Side-chain swaps in a minibinder for an XRE family regulator

Target, an XRE family transcriptional regulator from Idiomarinaceae: MSSSKVSECLQVLGALIKRTRAKRMDQEEFALRVGCSSKTVSRMELGQPVNSETLLQALELLGLIDDFIITAEQQLKLAATNPSRHRAGADPDKDFPNDF

Starting binder, 85 residues: SEREKAIRILSHYLEDIAKVIRQLAGARAAENRNERFIARKEAEVASLRDQFIKRYREFKPLLTPEEAEALRQALLALMEELRAQ

Co-folded model of the target and the binder:
Amino acid sequence: MSSSKVSECLQVLGALIKRTRAKRMDQEEFALRVGCSSKTVSRMELGQPVNSETLLQALELLGLIDDFIITAEQQLKLAATNPSRHRAGADPDKDFPNDF
Amino acid sequence: SEREKAIRILSHYLEDIAKVIRQLAGARAAENRNERFIARKEAEVASLRDQFIKRYREFKPLLTPEEAEALRQALLALMEELRAQ
């Protein structure tokens, strides 16, 4: 069962893919170029889960993938700097009763 | 018809190739070049070219000789435009 954020993302991406695809080609051609079935295209456009590579290939075909790469690269850069950790709290065991 | 679908699909590949070539021209001319973007777009056009060639071979029996030659020449012209950048 997907989280509400995961489900929301799939629904938004599915709607985006459908509207963008429909301007350019029908589902049969889109499926051929993505490398999946027309049924898979229909499921993806409805926001149903599909293979991650298939979803990314659909976004790439429609020219929608570059912002995702840029965002991931920025986060990778931040992770590569290994920012210092500060202690999150002095002693969290004292914040709550032991019988909690 | 299957012939008309084949022509449409091949034409869509050519349109997409032309778009990436324009994106490359702009990116290569920029004062502060984004080399990662350029490399990605170079890979994209190479992939689209290869996909076009694959589908061209598959669909060629459905086309008249004149249609097949026109589509072949269109790809060659786009590749020359890219090379000349």
């Amino acid at each position: 069962m997907s989280s509400s954020k995961v489900s929301e993302c799939l629904q938004v991406l599915g709607a985006l893919i459908k509207r963008t695809r429909a301007k350019r080609m029908d589902q049969e051609e889109f499926a051929l170029r993505v490398g999946c079935s027309s049924k898979t295209v229909s499921r993806m456009e409805l926001g149903q889960p599909v293979n991650s590579e298939t979803l990314l290939q659909a976004l790439e075909l429609l020219g929608l993938i570059d912002d995702f790469i840029i965002t991931a690269e920025q986060q990778l850069k931040l992770a590569a700097t290994n920012p210092s950790r500060h202690r999150a709290g002095a002693d969290p065991d004292k914040d709550f009763p032991n019988d909690f | 018809s299957e012939r008309e679908k084949a022509i449409r699909i091949l034409s869509h590949y050519l349109e997409d190739i032309a778009k990436v070539i324009r994106q490359l021209a702009g990116a290569r001319a920029a004062e502060n070049r984004n080399e990662r973007f350029i490399a990605r777009k170079e890979a994209e056009v190479a992939s689209l070219r290869d996909q076009f060639i694959k589908r061209y071979r598959e669909f060629k029996p459905l086309l008249t000789p004149e249609e097949a030659e026109a589509l072949r020449q269109a790809l060659l012209a786009l590749m020359e435009e890219l090379r000349a950048q």

The site is mostly helical and highly charged. The binder's first helix meets target Arg24, Glu28, Glu29 and Arg33, while its second reaches target Leu32, Asp66, Ile69 and Glu73. All structures and outcomes here come from computation, and none from experiment. Each mutant carries one swap in the binder and is compared with the running best, which at first is the starting design.

Q: Binder Tyr13, in the first helix, rests against target Arg33. What does p.Tyr13Asn do?

A: Predicted binding is far weaker, and no reliable bound arrangement emerges. Asparagine probably cannot replace the broad surface that an aromatic ring offers an arginine.

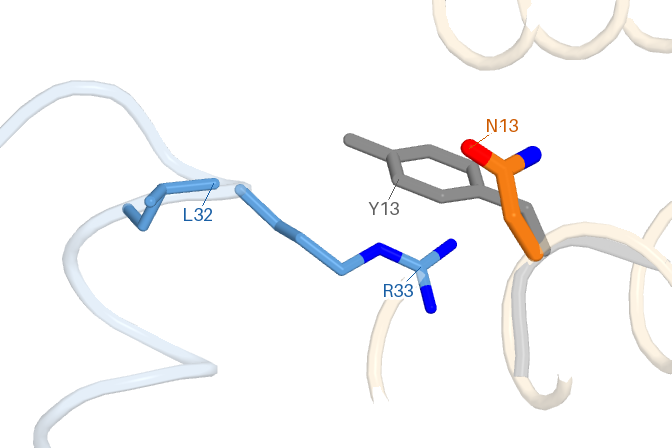
The p.Tyr13Asn swap overlaid on the starting pose, with the old side chain in gray, the new one in orange, and target Leu32 and Arg33 in blue. Only one of the repeated predictions is pictured each time, with dashes for its possible hydrogen bonds; only those that persist from model to model count as bonds in the text.

Q: Binder Phe37, in the second helix, only grazes target Asp66. How does p.Phe37Arg fare?

A: It ranks far lower. Although arginine could in principle pair with aspartate, the mutant cannot be placed on the target with confidence. The faint original contact does not explain a loss this large.

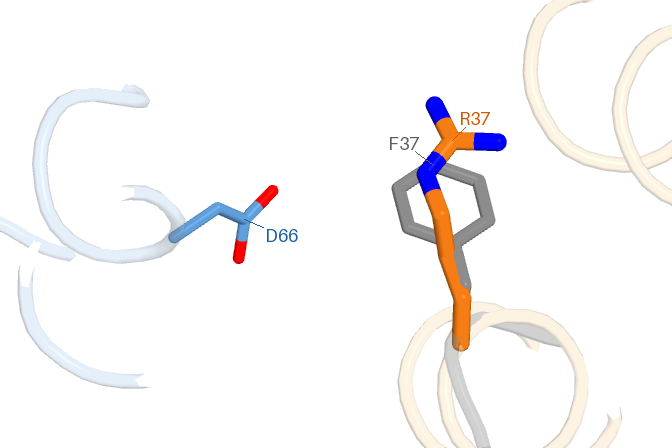
The p.Phe37Arg swap overlaid on the starting pose, beside target Asp66.

Q: In the second helix, binder Arg40 lies against target Ile69 and forms a salt bridge with target Glu73. What follows from p.Arg40Trp?

A: A large predicted loss follows, with no dependable model of the complex. The rigid, bulky indole may not fit where a flexible arginine does.

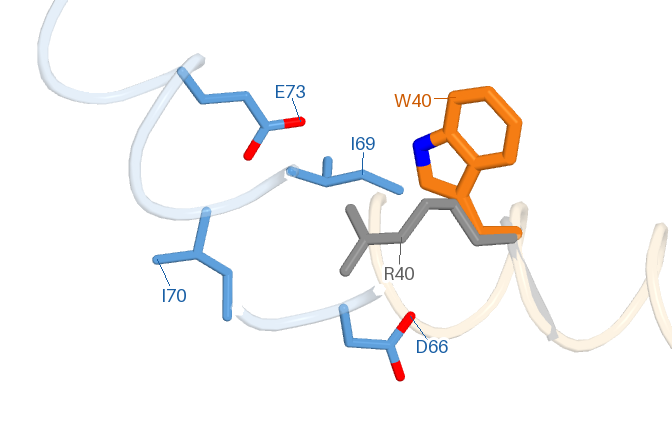
The p.Arg40Trp swap on the starting pose, with target Asp66, Ile69, Ile70 and Glu73.

Q: Binder His12, in the first helix, hydrogen bonds to the backbone of target Arg24 and to target Glu29, which it also leans on. What is the effect of p.His12Thr?

A: The mutant ranks far lower. Thr12 bonds to target Arg24 through its own backbone and no longer engages Glu29, probably because it is too short. Elsewhere, binder Phe37 settles against target Asp66, and binder Arg55 leaves target Leu32.

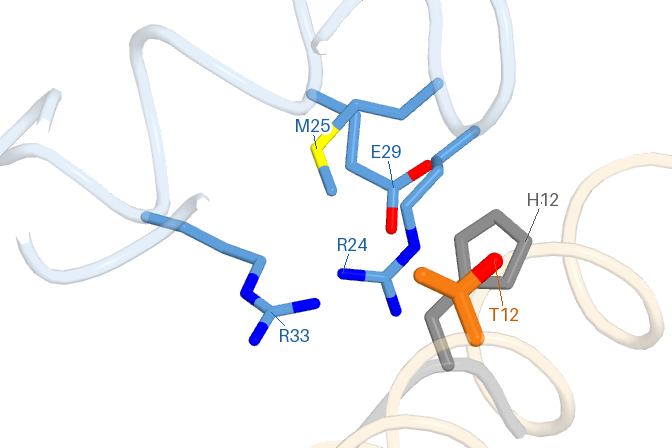
The p.His12Thr swap among target Arg24, Met25, Glu29 and Arg33.

Q: Binder Lys41, in the second helix, makes a salt bridge with target Asp66. What happens with p.Lys41Tyr?

A: Predicted binding is much weaker, and the binder's placement becomes uncertain. A neutral ring cannot supply the charge pairing, which is a likely cause, though its bulk may also matter.

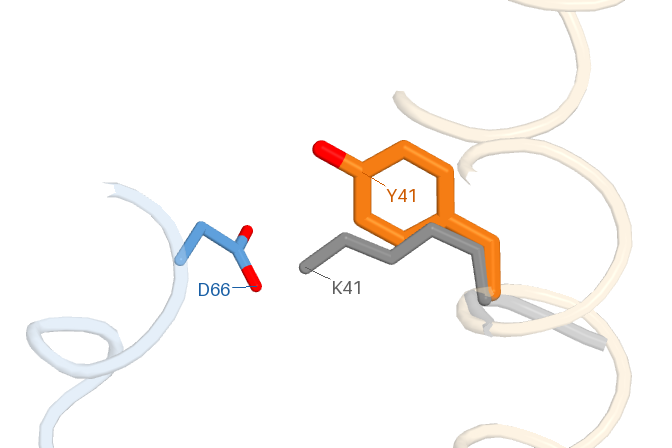
The p.Lys41Tyr swap superimposed on the starting pose, near target Asp66.

Q: Binder His12 links the backbone of target Arg24 with target Glu29. How does p.His12Asn compare?

A: It brings a large predicted loss. Asn12 keeps the hydrogen bond to the target's Arg24 backbone but loses Glu29, while binder Phe37 gains packing against target Asp66. The amide seems to do only part of histidine's job.

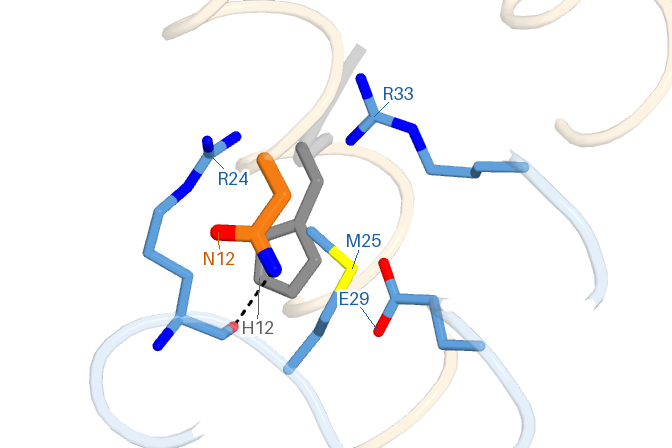
The p.His12Asn swap with target Arg24, Met25, Glu29 and Arg33.

Q: The swap p.Phe37Asn puts a small polar group where the binder's ring brushes target Asp66. Where does it rank?

A: It ranks far below the running best and yields no trustworthy complex. Since arginine also fares badly here, phenylalanine may support the binder's own structure, but the target contacts leave the cause open.

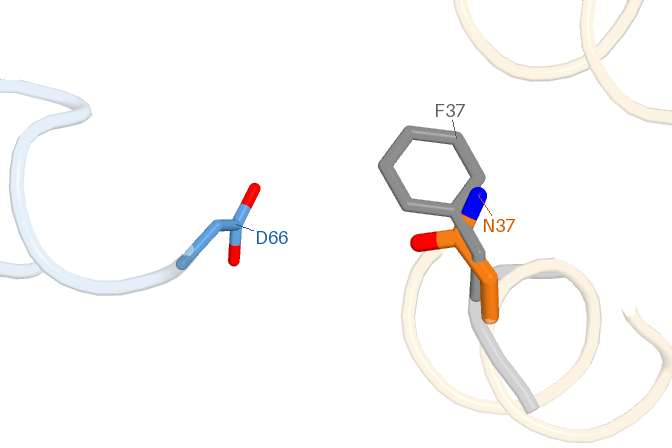
The p.Phe37Asn swap laid over the starting pose, next to target Asp66.

Q: With p.His12Lys, a positive charge replaces the binder ring that bonds to target Glu29 and the Arg24 backbone. What is the result?

A: Predicted binding is far weaker, with no convincing placement on the target. A charge complementary to target Glu29 is apparently no substitute for histidine's shape and hydrogen-bonding geometry.

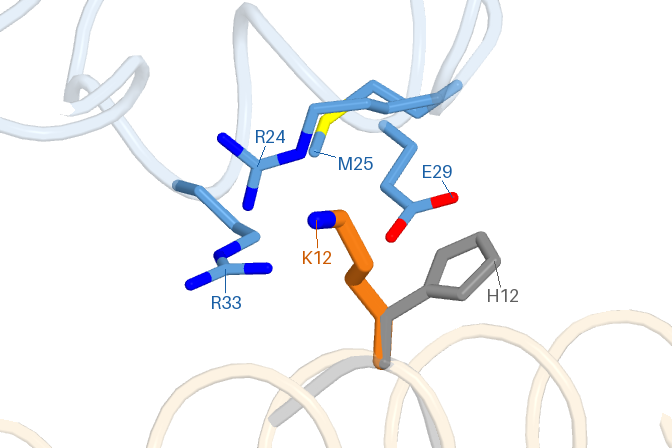
The p.His12Lys swap on the starting pose, with target Arg24, Met25, Glu29 and Arg33.

Q: Binder Asp16, in the first helix, forms salt bridges with target Arg24 and Arg33. What does p.Asp16Tyr do?

A: The predicted loss is large, and the bound geometry is unresolved. The target's arginines probably need a compact negative partner, and tyrosine is neither compact nor charged.

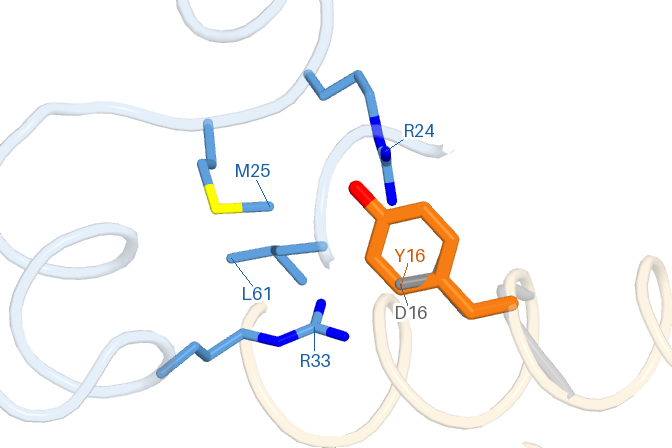
The p.Asp16Tyr swap overlaid on the starting pose, with target Arg24, Met25, Arg33 and Leu61.

Q: Binder Arg55, in the second helix, lies against target Leu32. How does p.Arg55Lys fare?

A: This mutant ranks far lower and has no reliable docked position. The charge is unchanged, so arginine's length or flat guanidinium group may be what matters, although the original packing hardly explains so large an effect.

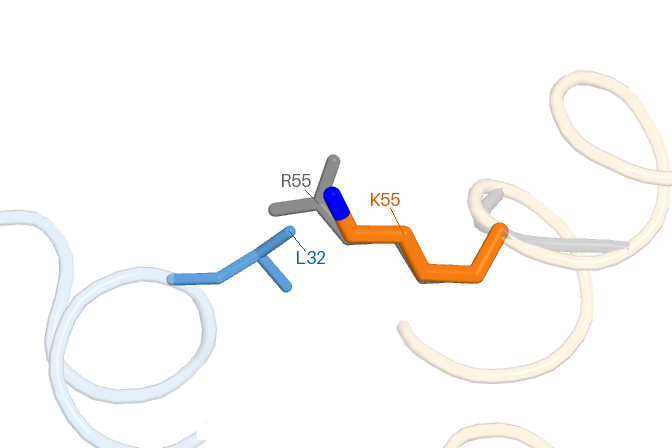
The p.Arg55Lys swap laid over the starting pose, beside target Leu32.

Q: The swap p.Asp16Trp places an indole where the binder pairs with target Arg24 and Arg33. What happens?

A: Predicted binding is much weaker, and the complex cannot be modelled with confidence. Aromatic rings can stack on arginine, but tyrosine and tryptophan together suggest that this spot prefers a small acid.

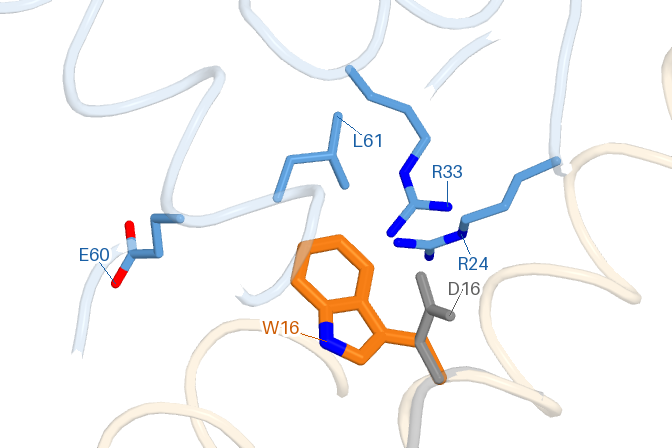
The p.Asp16Trp swap on the starting pose, with target Arg24, Arg33, Glu60 and Leu61.

Q: Binder Lys5, early in the first helix, forms a salt bridge with target Glu28. What comes of p.Lys5Leu?

A: It ranks lower, so the starting design remains the running best. Leu5 makes only glancing contact with target Glu28, and the missing charge pair is the likely cost.

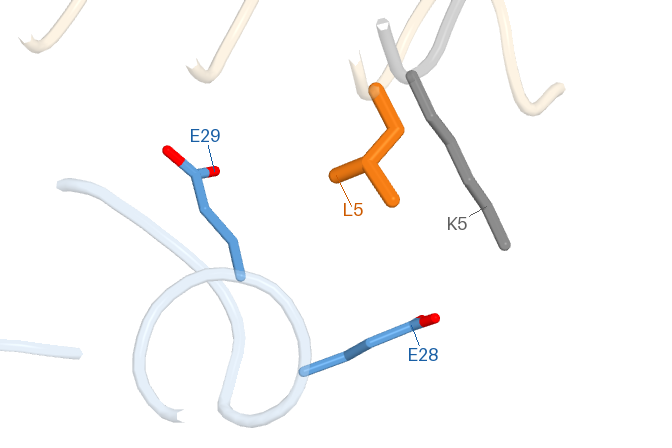
The p.Lys5Leu swap near target Glu28 and Glu29.

Q: Binder Ser47, in the second helix, has no consistent contact with the target. What does p.Ser47Lys do?

A: Predicted binding is stronger. Lys47 forms a salt bridge with target Glu60, probably because it has the reach and charge that serine lacks. Binder Glu15 also gains a salt bridge with target Arg24, and the backbone of binder His12 gains a hydrogen bond to that arginine. This mutant becomes the running best.

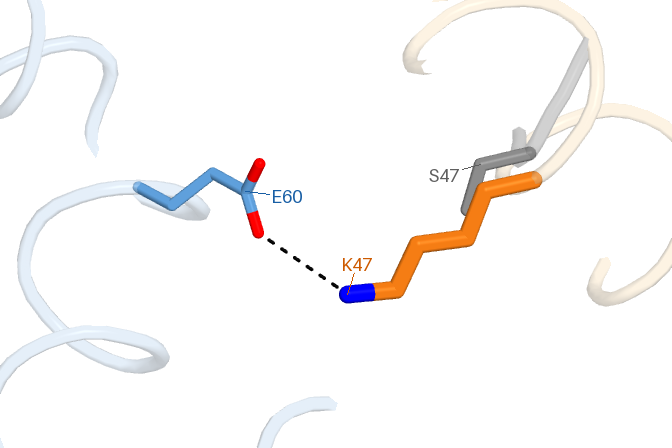
The p.Ser47Lys swap beside target Glu60.

Q: One helical turn from binder Lys47, binder Glu44 makes no lasting target contact. How does p.Glu44Phe compare?

A: It gives a predicted gain. Phe44 lies against target Glu60. The ring plausibly adds packing surface, and removing a negative charge near that glutamate may help too. The running best now carries both Phe44 and Lys47.

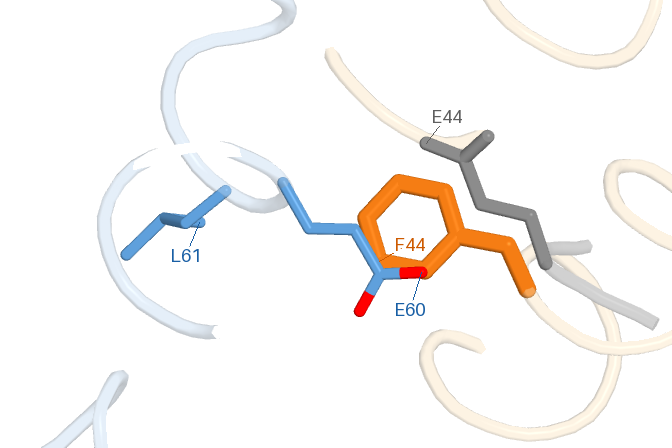
The p.Glu44Phe swap with target Glu60 and Leu61.

Q: In the running best, Ile9 of the binder's first helix nestles against target Glu29 and Leu32. What is the effect of p.Ile9Met?

A: Predicted binding is essentially unchanged. Met9 touches the same target residues, suggesting that either hydrophobic side chain can cover this patch. The running best keeps Ile9.

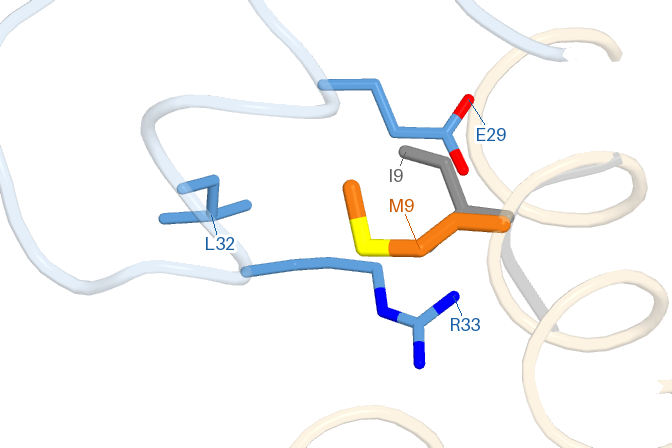
The p.Ile9Met swap among target Glu29, Leu32 and Arg33.

Q: Binder His12 now bonds to target Arg24 through both backbone and side chain, and still bonds to and rests on target Glu29. What follows from p.His12Phe?

A: The mutant ranks far lower. Phe12 keeps its backbone bond to target Arg24 and packs against it, but the side-chain hydrogen bonds are gone. Binder Lys5 shifts its salt bridge from target Glu28 to Asp26, binder Arg55 pairs with target Glu29, and binder Lys47 loses its bridge to target Glu60. A ring without histidine's nitrogens seems unable to hold the original arrangement.

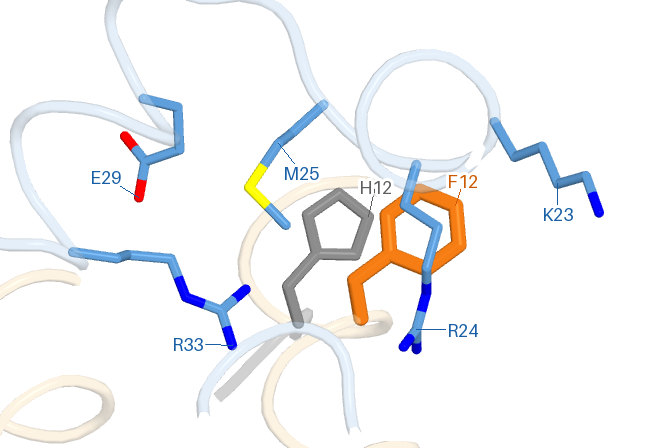
The p.His12Phe swap with target Lys23, Arg24, Met25, Glu29 and Arg33.

Q: In the running best, binder Arg40 pairs with target Asp66 and lies against target Ile69. Where does p.Arg40Ala rank?

A: It ranks about level, and Arg40 stays. Ala40 has no stable target contact, so arginine's interactions appear dispensable in this design. The loss with tryptophan may therefore reflect bulk, although that swap is made in a binder lacking Phe44 and Lys47.

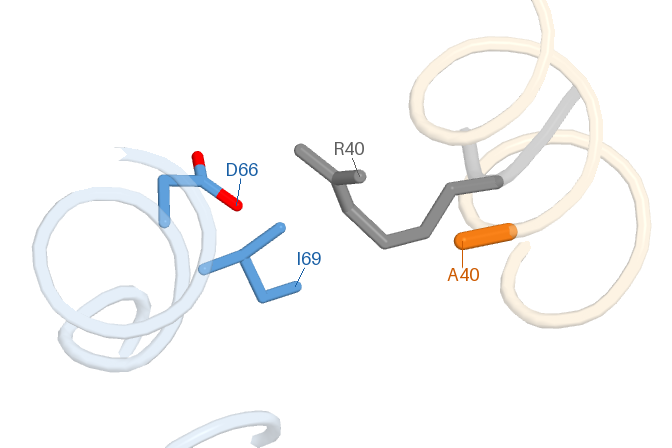
The p.Arg40Ala swap near target Asp66 and Ile69.

Q: Binder His12 spans target Arg24 and Glu29. What does p.His12Asn do with binder Phe44 and Lys47 present?

A: Predicted binding is weaker, though the drop is smaller than in the starting design. This time Asn12 bonds to target Glu29 and loses Arg24, and binder Glu15 also loses its salt bridge to that arginine. In both settings, asparagine seems able to serve only one side of histidine's link.

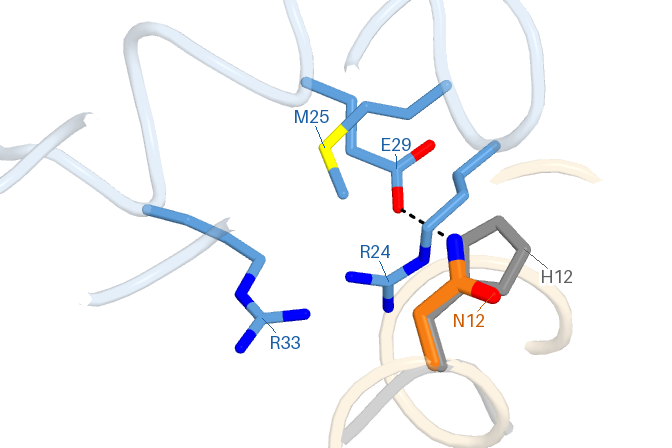
The p.His12Asn swap among target Arg24, Met25, Glu29 and Arg33.

Q: The ring of binder Tyr13 sits against target Arg33. How does p.Tyr13Trp fare?

A: The result is a predicted loss. Trp13 still lies on target Arg33, and binder Phe59 gains contact with target Leu32. However, target Arg24 loses its bond to the binder's His12 backbone and its salt bridge with binder Glu15. The larger ring may nudge the first helix out of position.

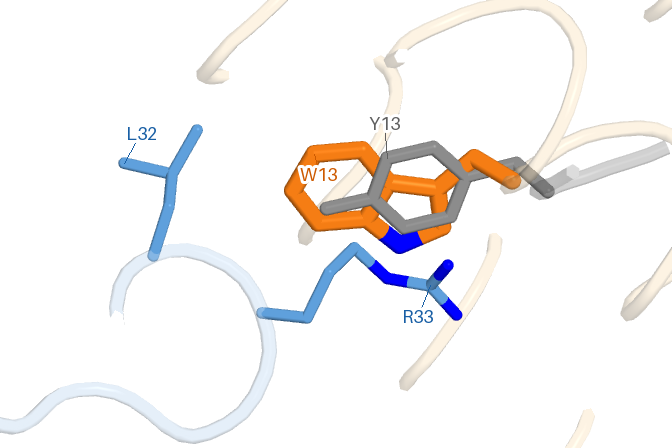
The p.Tyr13Trp swap beside target Leu32 and Arg33.

The best design overall carries p.Glu44Phe and p.Ser47Lys. It ranks far higher than the starting design, and its interface is predicted with confidence.

Its sequence: SEREKAIRILSHYLEDIAKVIRQLAGARAAENRNERFIARKEAFVAKLRDQFIKRYREFKPLLTPEEAEALRQALLALMEELRAQ

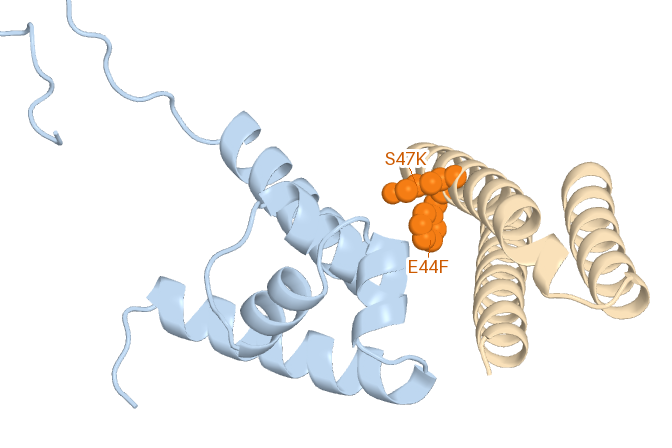
The whole final complex, with the target in pale blue, the binder in pale orange, and binder Phe44 and Lys47 as orange spheres.

On the binder's first helix, the predictions favor histidine at 12 to link target Arg24 and Glu29, aspartate at 16 to pair with target Arg24 and Arg33, and tyrosine at 13 to lie against target Arg33. Lysine at 5 complements target Glu28, binder Glu15 adds a salt bridge to target Arg24, and position 9 accepts isoleucine or methionine.

On the second helix, they favor lysines at 41 and 47 facing target Asp66 and Glu60, phenylalanine at 44 against target Glu60, and arginine at 55 against target Leu32. Phenylalanine at 37 is also preferred despite its slight contact, whereas position 40 can shrink to alanine in the best design.

The predictions disfavor trading the charged residues at binder positions 5, 16 and 41 for hydrophobic or aromatic ones, placing tryptophan at 13 or 40, and assuming that a similar residue can stand in for binder His12 or Arg55. The predicted gains come from leaving that network intact and giving unengaged positions side chains that reach target Glu60.